A protein surface that carries several aspartates poses a problem of compensation: carboxylates are well solvated, and a binder that covers them must make up for the water it displaces. This site on head decoration protein mixes such acidic groups with aliphatic and neutral polar side chains, mostly on loops. The binder is a nanobody.

Target sequence: MANVFGTGLEVLHNLDYDAISITVDASTAGTVTENGRKILKAGTILKGVDGSIFNDRDQLATQTTGASGDVDGILLSDIDLTDGNATAALVYRGTVRADRLPAGNAPANVQTKLKHIQFVNGI

Starting nanobody: EVQLVESGGGLVQAGGSLRLSCAASGFTVSDVRMYWYRQAPGKQRVVVASINKDGTTHYSNSVKGRFTISRDNAKNTVYLQMNSLKPEDTAVYYCARHVKLGGVLYAHWGQGTQVTVSS

Predicted complex (target, then binder):
Amino acid sequence: MANVFGTGLEVLHNLDYDAISITVDASTAGTVTENGRKILKAGTILKGVDGSIFNDRDQLATQTTGASGDVDGILLSDIDLTDGNATAALVYRGTVRADRLPAGNAPANVQTKLKHIQFVNGI
Amino acid sequence: EVQLVESGGGLVQAGGSLRLSCAASGFTVSDVRMYWYRQAPGKQRVVVASINKDGTTHYSNSVKGRFTISRDNAKNTVYLQMNSLKPEDTAVYYCARHVKLGGVLYAHWGQGTQVTVSS
Repeated sequence: MANVFGTGLEVLHNLDYDAISITVDASTAGTVTENGRKILKAGTILKGVDGSIFNDRDQLATQTTGASGDVDGILLSDIDLTDGNATAALVYRGTVRADRLPAGNAPANVQTKLKHIQFVNGI
Repeated sequence: EVQLVESGGGLVQAGGSLRLSCAASGFTVSDVRMYWYRQAPGKQRVVVASINKDGTTHYSNSVKGRFTISRDNAKNTVYLQMNSLKPEDTAVYYCARHVKLGGVLYAHWGQGTQVTVSS
């Protein structure tokens, strides 16, 4: 029996998801300081710096609130940006625990834009 | 050696126009996506426009309809035509390309050119 995965995967309801590899821009908003390190937390909402990452995978990714413009997916695991850009997994399909996101929930406009992600609460 | 040199910035009144230039060396501008970023005082650098290898362009919502990115492949130069300028367009403007080193993507910038839009 496989263990349910550790703290970096708490935002997923299950392991049936799709993700792509992207590079997160270390100058992104939305980072927090943990133990002196600049961390972008799992569940952060991401977009490409120049529109949708799905139109050009060779662009950097950055945090978005989703208030306007593109929303491409969510960050699968915490990443350390202290020493510069980092590669990460951007989840674009799956089941996400909205109550476990860094903001404590996903806004309705984000949920509408992430057409292949089911957002669930309390399960 | 790869270099990007921005020019054409200055002081302009709201409603005015400026044309920025980015002279590139060490690579061919039509081989990669080229970006214009800007950084307003106290804010992070953000993309305002880009032009892909095939000439397809993208713009941020804040500049769409007012700014035009273009390139001259013979001069290996990228341009940003900025019309209907607003005080909120005040920023240092950077020409950039993205490069991958060791699997990680980085932005490579020029020195920047200051644009100041007075009301």

Residues are numbered sequentially along each chain, not by an antibody scheme. All structures and effects on binding are computed predictions, not measurements.

The first mutant carries L105I in CDR3. The binder's L105 lies against target T23, D58, Q59 and L60, and makes backbone hydrogen bonds to target T23 and N85. The swap is predicted to improve on the starting design and is carried forward. Isoleucine keeps these contacts except the one with target Q59. No new contact explains the gain, though a β-branched residue may steady the hydrogen-bonded backbone.

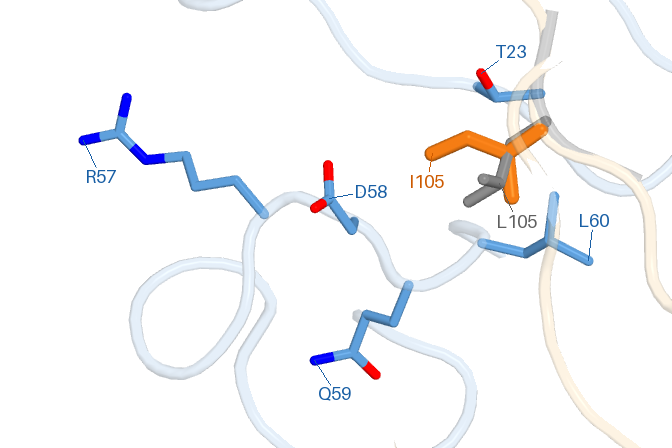
L105I beside target T23, D58, Q59 and L60, with the old side chain gray, the new one orange and target residues blue. Here and below, any dashes link polar atoms that lie close in one sampled model; some don't hold up in repeat predictions, and the text doesn't count them.

H98L/Y106S alters CDR3 where H98 rests on target Q59 and L60, and Y106 on target N85. The expected effect is much weaker binding than in the best design so far. The mutant cannot be placed reliably on the target. Losing either ring could cost packing, but the two effects cannot be separated.

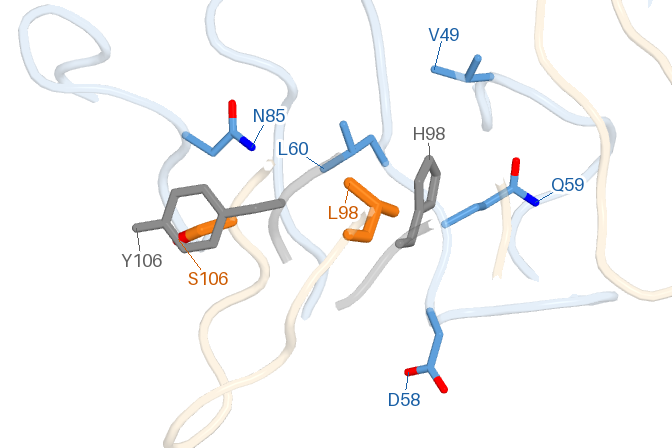
H98L/Y106S with target Q59, L60 and N85.

S50K replaces a CDR2 serine that hydrogen-bonds to target D50. Owing to this swap, the modelled complex weakens greatly. The lysine forms salt bridges with target D50 and D56, but binder R33 loses its bridge to target D50, and binder V47 loses touch with the same aspartate. The added charge seems to compete with an existing partner.

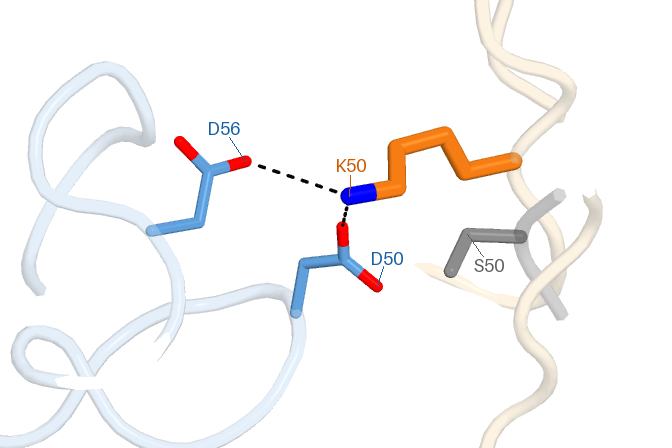
S50K with target D50 and D56.

R33H changes the CDR1 arginine that pairs with target D50 and D56. If it were made, binding would be expected to suffer. Histidine retains only a hydrogen bond to target D56, probably because a shorter, largely uncharged side chain cannot span the carboxylates.

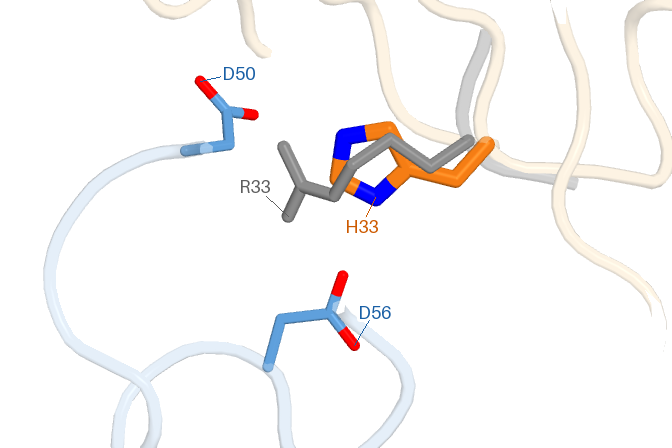
R33H with target D50 and D56.

In CDR2, H58N replaces a histidine that leans on target D50 and hydrogen-bonds to it. Introduced into this binder, the swap is predicted to be roughly neutral, and it is not kept. Asparagine preserves those interactions and adds a hydrogen bond to the aspartate's backbone, suggesting that an amide can stand in for the ring.

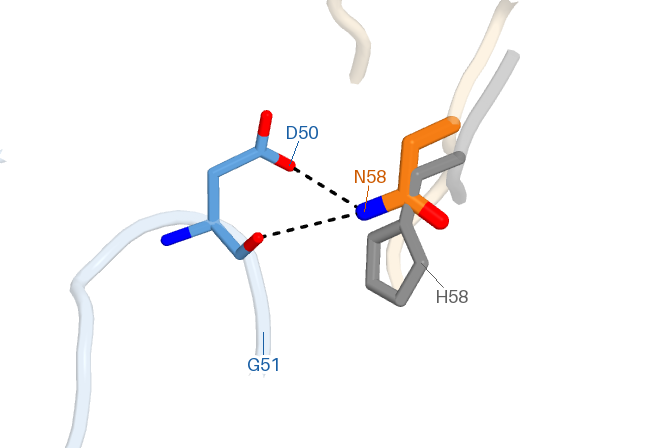
H58N with target D50 and G51.

H98P/V104T changes the histidine lying on target Q59 and L60 and the CDR3 valine lying on target N85. Taken together, the swaps appear in the prediction to disfavor binding strongly. No dependable bound arrangement emerges. Proline restricts the backbone and removes its amide hydrogen, while threonine makes a nonpolar contact polar, so either could contribute.

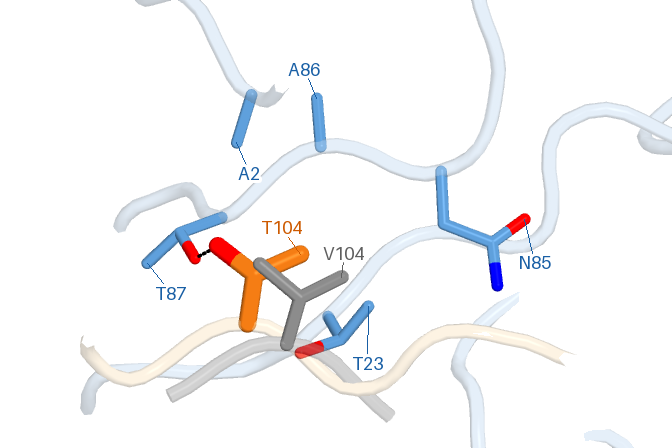
The V104T swap with target T23, N85 and T87.

H98D/K100N replaces the same histidine along with a CDR3 lysine that only grazes target D58. The computed result is a large regression from the best design so far, with the binder's position left uncertain. Both swaps make CDR3 more negative, which plausibly suits an acidic surface poorly.

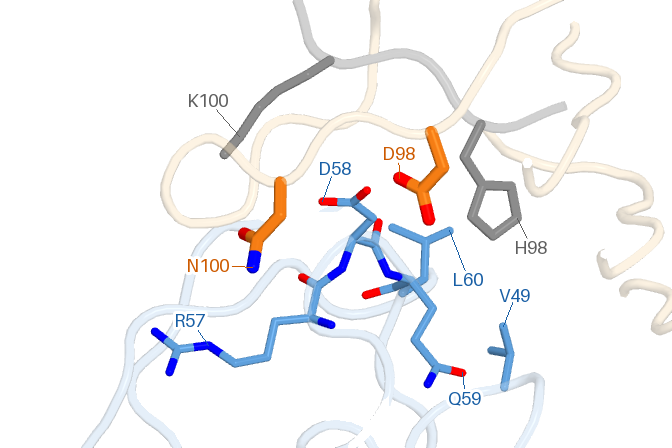
H98D/K100N with target D58, Q59 and L60.

A107W exchanges a CDR3 alanine at the very edge of contact with target L60. Its predicted effect is that binding gets far weaker. The model settles on no trustworthy complex, perhaps because there is too little room for an indole.

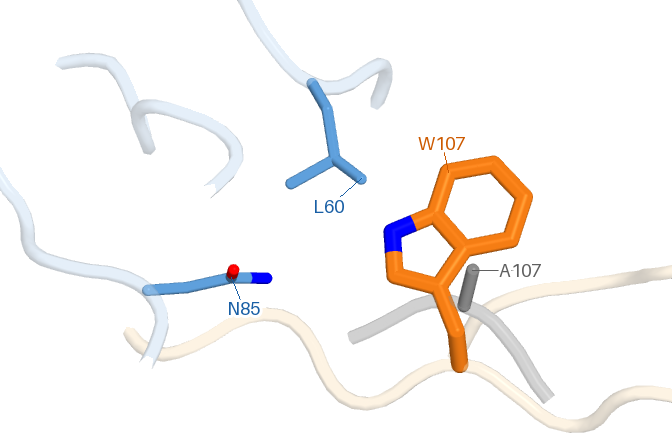
A107W laid onto the earlier design's pose, with target L60 and N85.

H98P next comes alone, at the binder's contact with target Q59 and L60. Owing to the proline, the complex is predicted to weaken sharply, and its geometry cannot be assigned. This swap is thus enough to account for the result of H98P/V104T, probably by distorting the base of CDR3. The effect of V104T remains unknown.

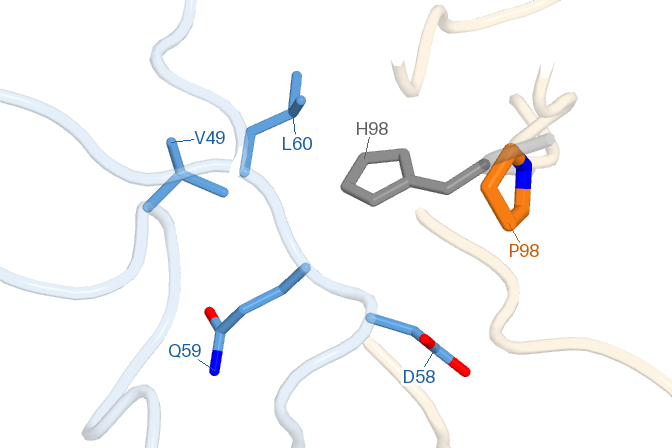
H98P with target V49, D58, Q59 and L60.

H58Y/V104I changes the histidine bonded to target D50 and the valine against target N85. If these swaps were made, binding is predicted to be severely compromised. There is no reliable structure from which to read new contacts. Both replacements are larger, so crowding is possible at either position.

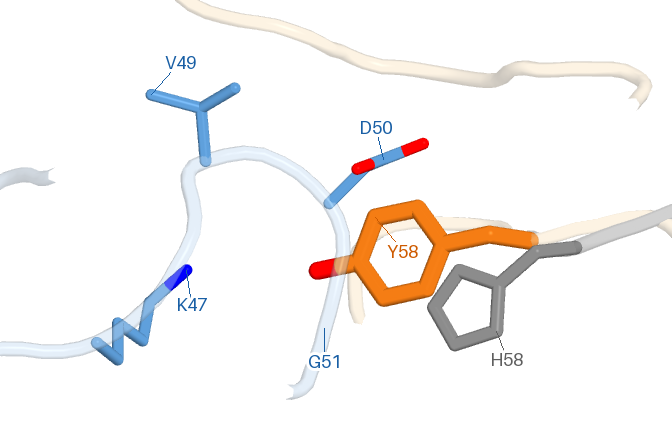
The H58Y swap with target K47, V49, D50 and G51.

Y35I/H58T alters neighbors of target D50: Y35 of CDR1 presses against it, and H58 also hydrogen-bonds to it. Introduced together, the swaps are a major setback for predicted binding, and no convincing placement is found. The shorter side chains may leave the aspartate poorly enclosed, although neither swap is tested alone.

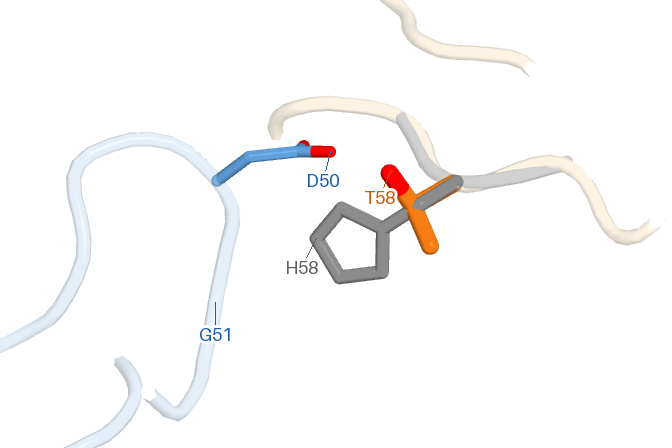
The H58T swap laid onto the earlier design's pose, with target D50 and G51.

R33N returns to the arginine that bridges target D50 and D56. Taken on its own, it is computed to disfavor binding heavily, leaving the bound orientation undefined. Like histidine, asparagine lacks arginine's reach and dependable charge, which suggests that this position needs a long cation.

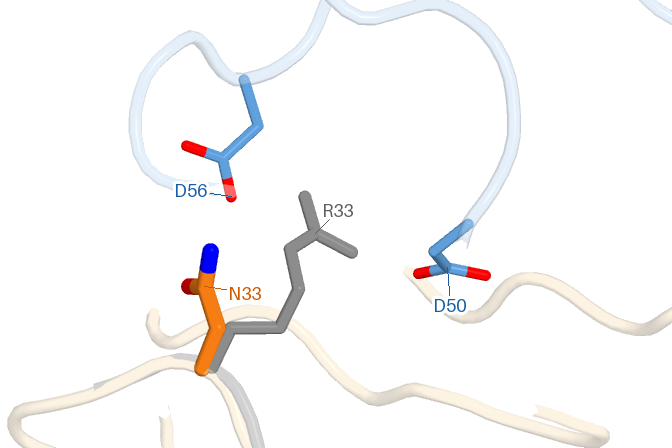
R33N laid onto the earlier design's pose, with target D50 and D56.

A107L replaces the alanine that just brushes target L60. The prediction is a steep regression from the best design so far. Leucine does pack against target L60, but the binder shifts. Its R33 and H58 find new backbone partners on the target, while its Y35 leaves target D50 and its V47 leaves target V49 and D50. As with tryptophan, bulk here seems to keep the rest of the face from seating.

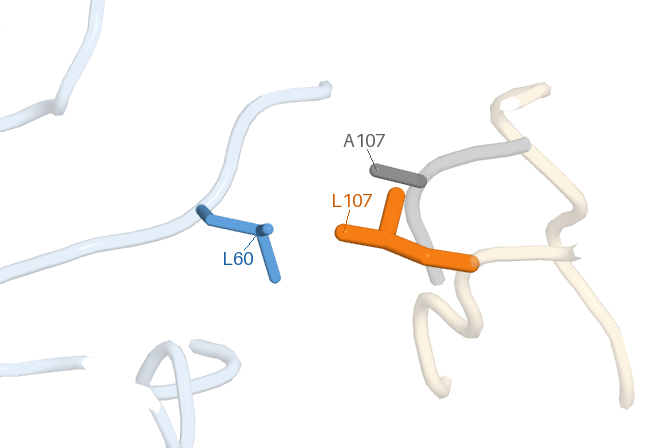
A107L with target L60.

R33K/H58R changes the arginine paired with target D50 and D56 and the histidine hydrogen-bonded to target D50. The expected effect is stronger binding, and both swaps are carried forward alongside L105I. Lysine preserves the salt bridges of position 33, while the new R58 forms its own with target D50. The gain may come from adding an ion pair without displacing one, unlike S50K, but neither swap can be credited alone.

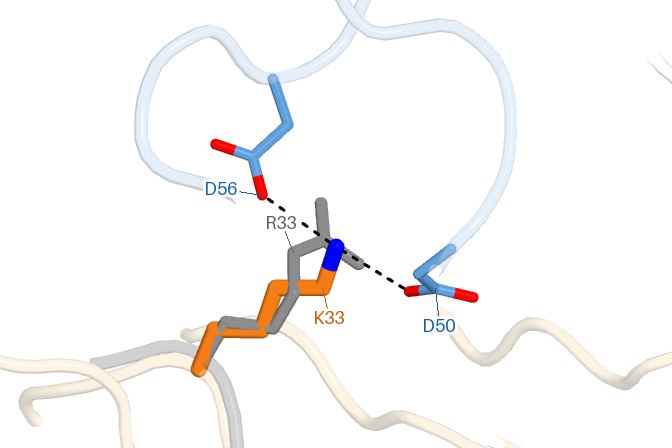
The R33K swap with target D50 and D56.

R58T/H98M replaces that new arginine at target D50 and the histidine on target Q59 and L60. With these swaps, the modelled complex holds about as well as before, and they are not adopted. Threonine touches target D50 without an ion pair, and methionine keeps contact with target L60. Neither the arginine nor the histidine appears indispensable, though one swap could be offsetting the other.

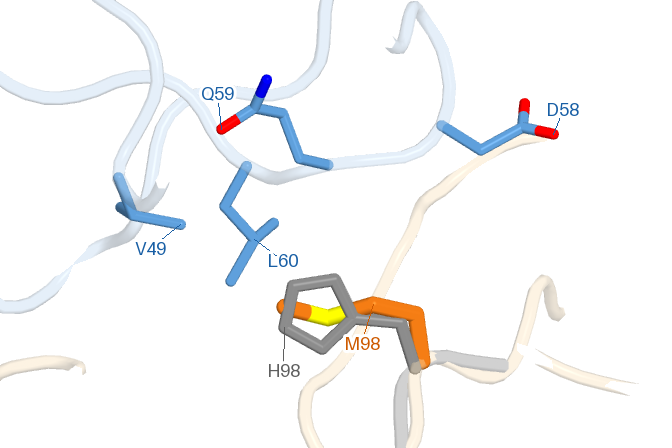
The H98M swap with target V49, D58, Q59 and L60.

The best design overall is R33K/H58R/L105I. It is predicted to bind far better than the starting nanobody, with moderate confidence in the modelled interface.

Final sequence: EVQLVESGGGLVQAGGSLRLSCAASGFTVSDVKMYWYRQAPGKQRVVVASINKDGTTRYSNSVKGRFTISRDNAKNTVYLQMNSLKPEDTAVYYCARHVKLGGVIYAHWGQGTQVTVSS

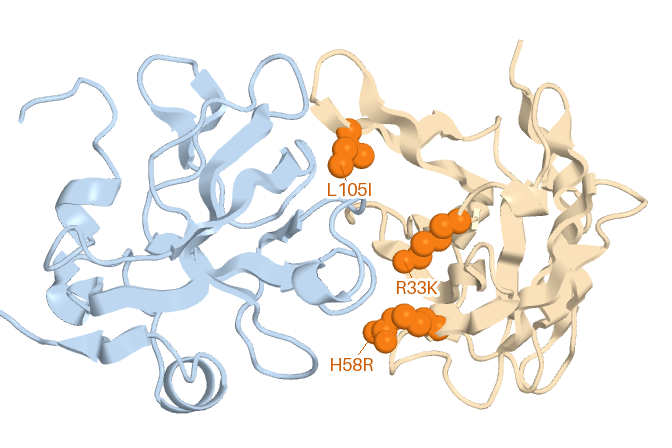
The whole final complex, with the target pale blue, the binder pale orange and the side chains changed by R33K/H58R/L105I as orange spheres.

The predictions favor a binder that surrounds target D50. A long cation at binder position 33, lysine or arginine, bridges target D50 and D56, supported by a small hydrogen-bonding serine at binder position 50 and by packing from binder Y35 and V47. Binder position 58 accepts several polar side chains, with arginine accompanying K33 in the best design.

In CDR3, the predictions favor isoleucine over leucine at 105, where the side chain covers target T23, D58 and L60 and the backbone bonds to target T23 and N85. Binder position 98 also meets target L60, through histidine or, in one combination, methionine. The changes to avoid in the binder are a short neutral residue at 33, a competing lysine at 50, proline at 98 and bulk at 107, and probably also a more acidic CDR3.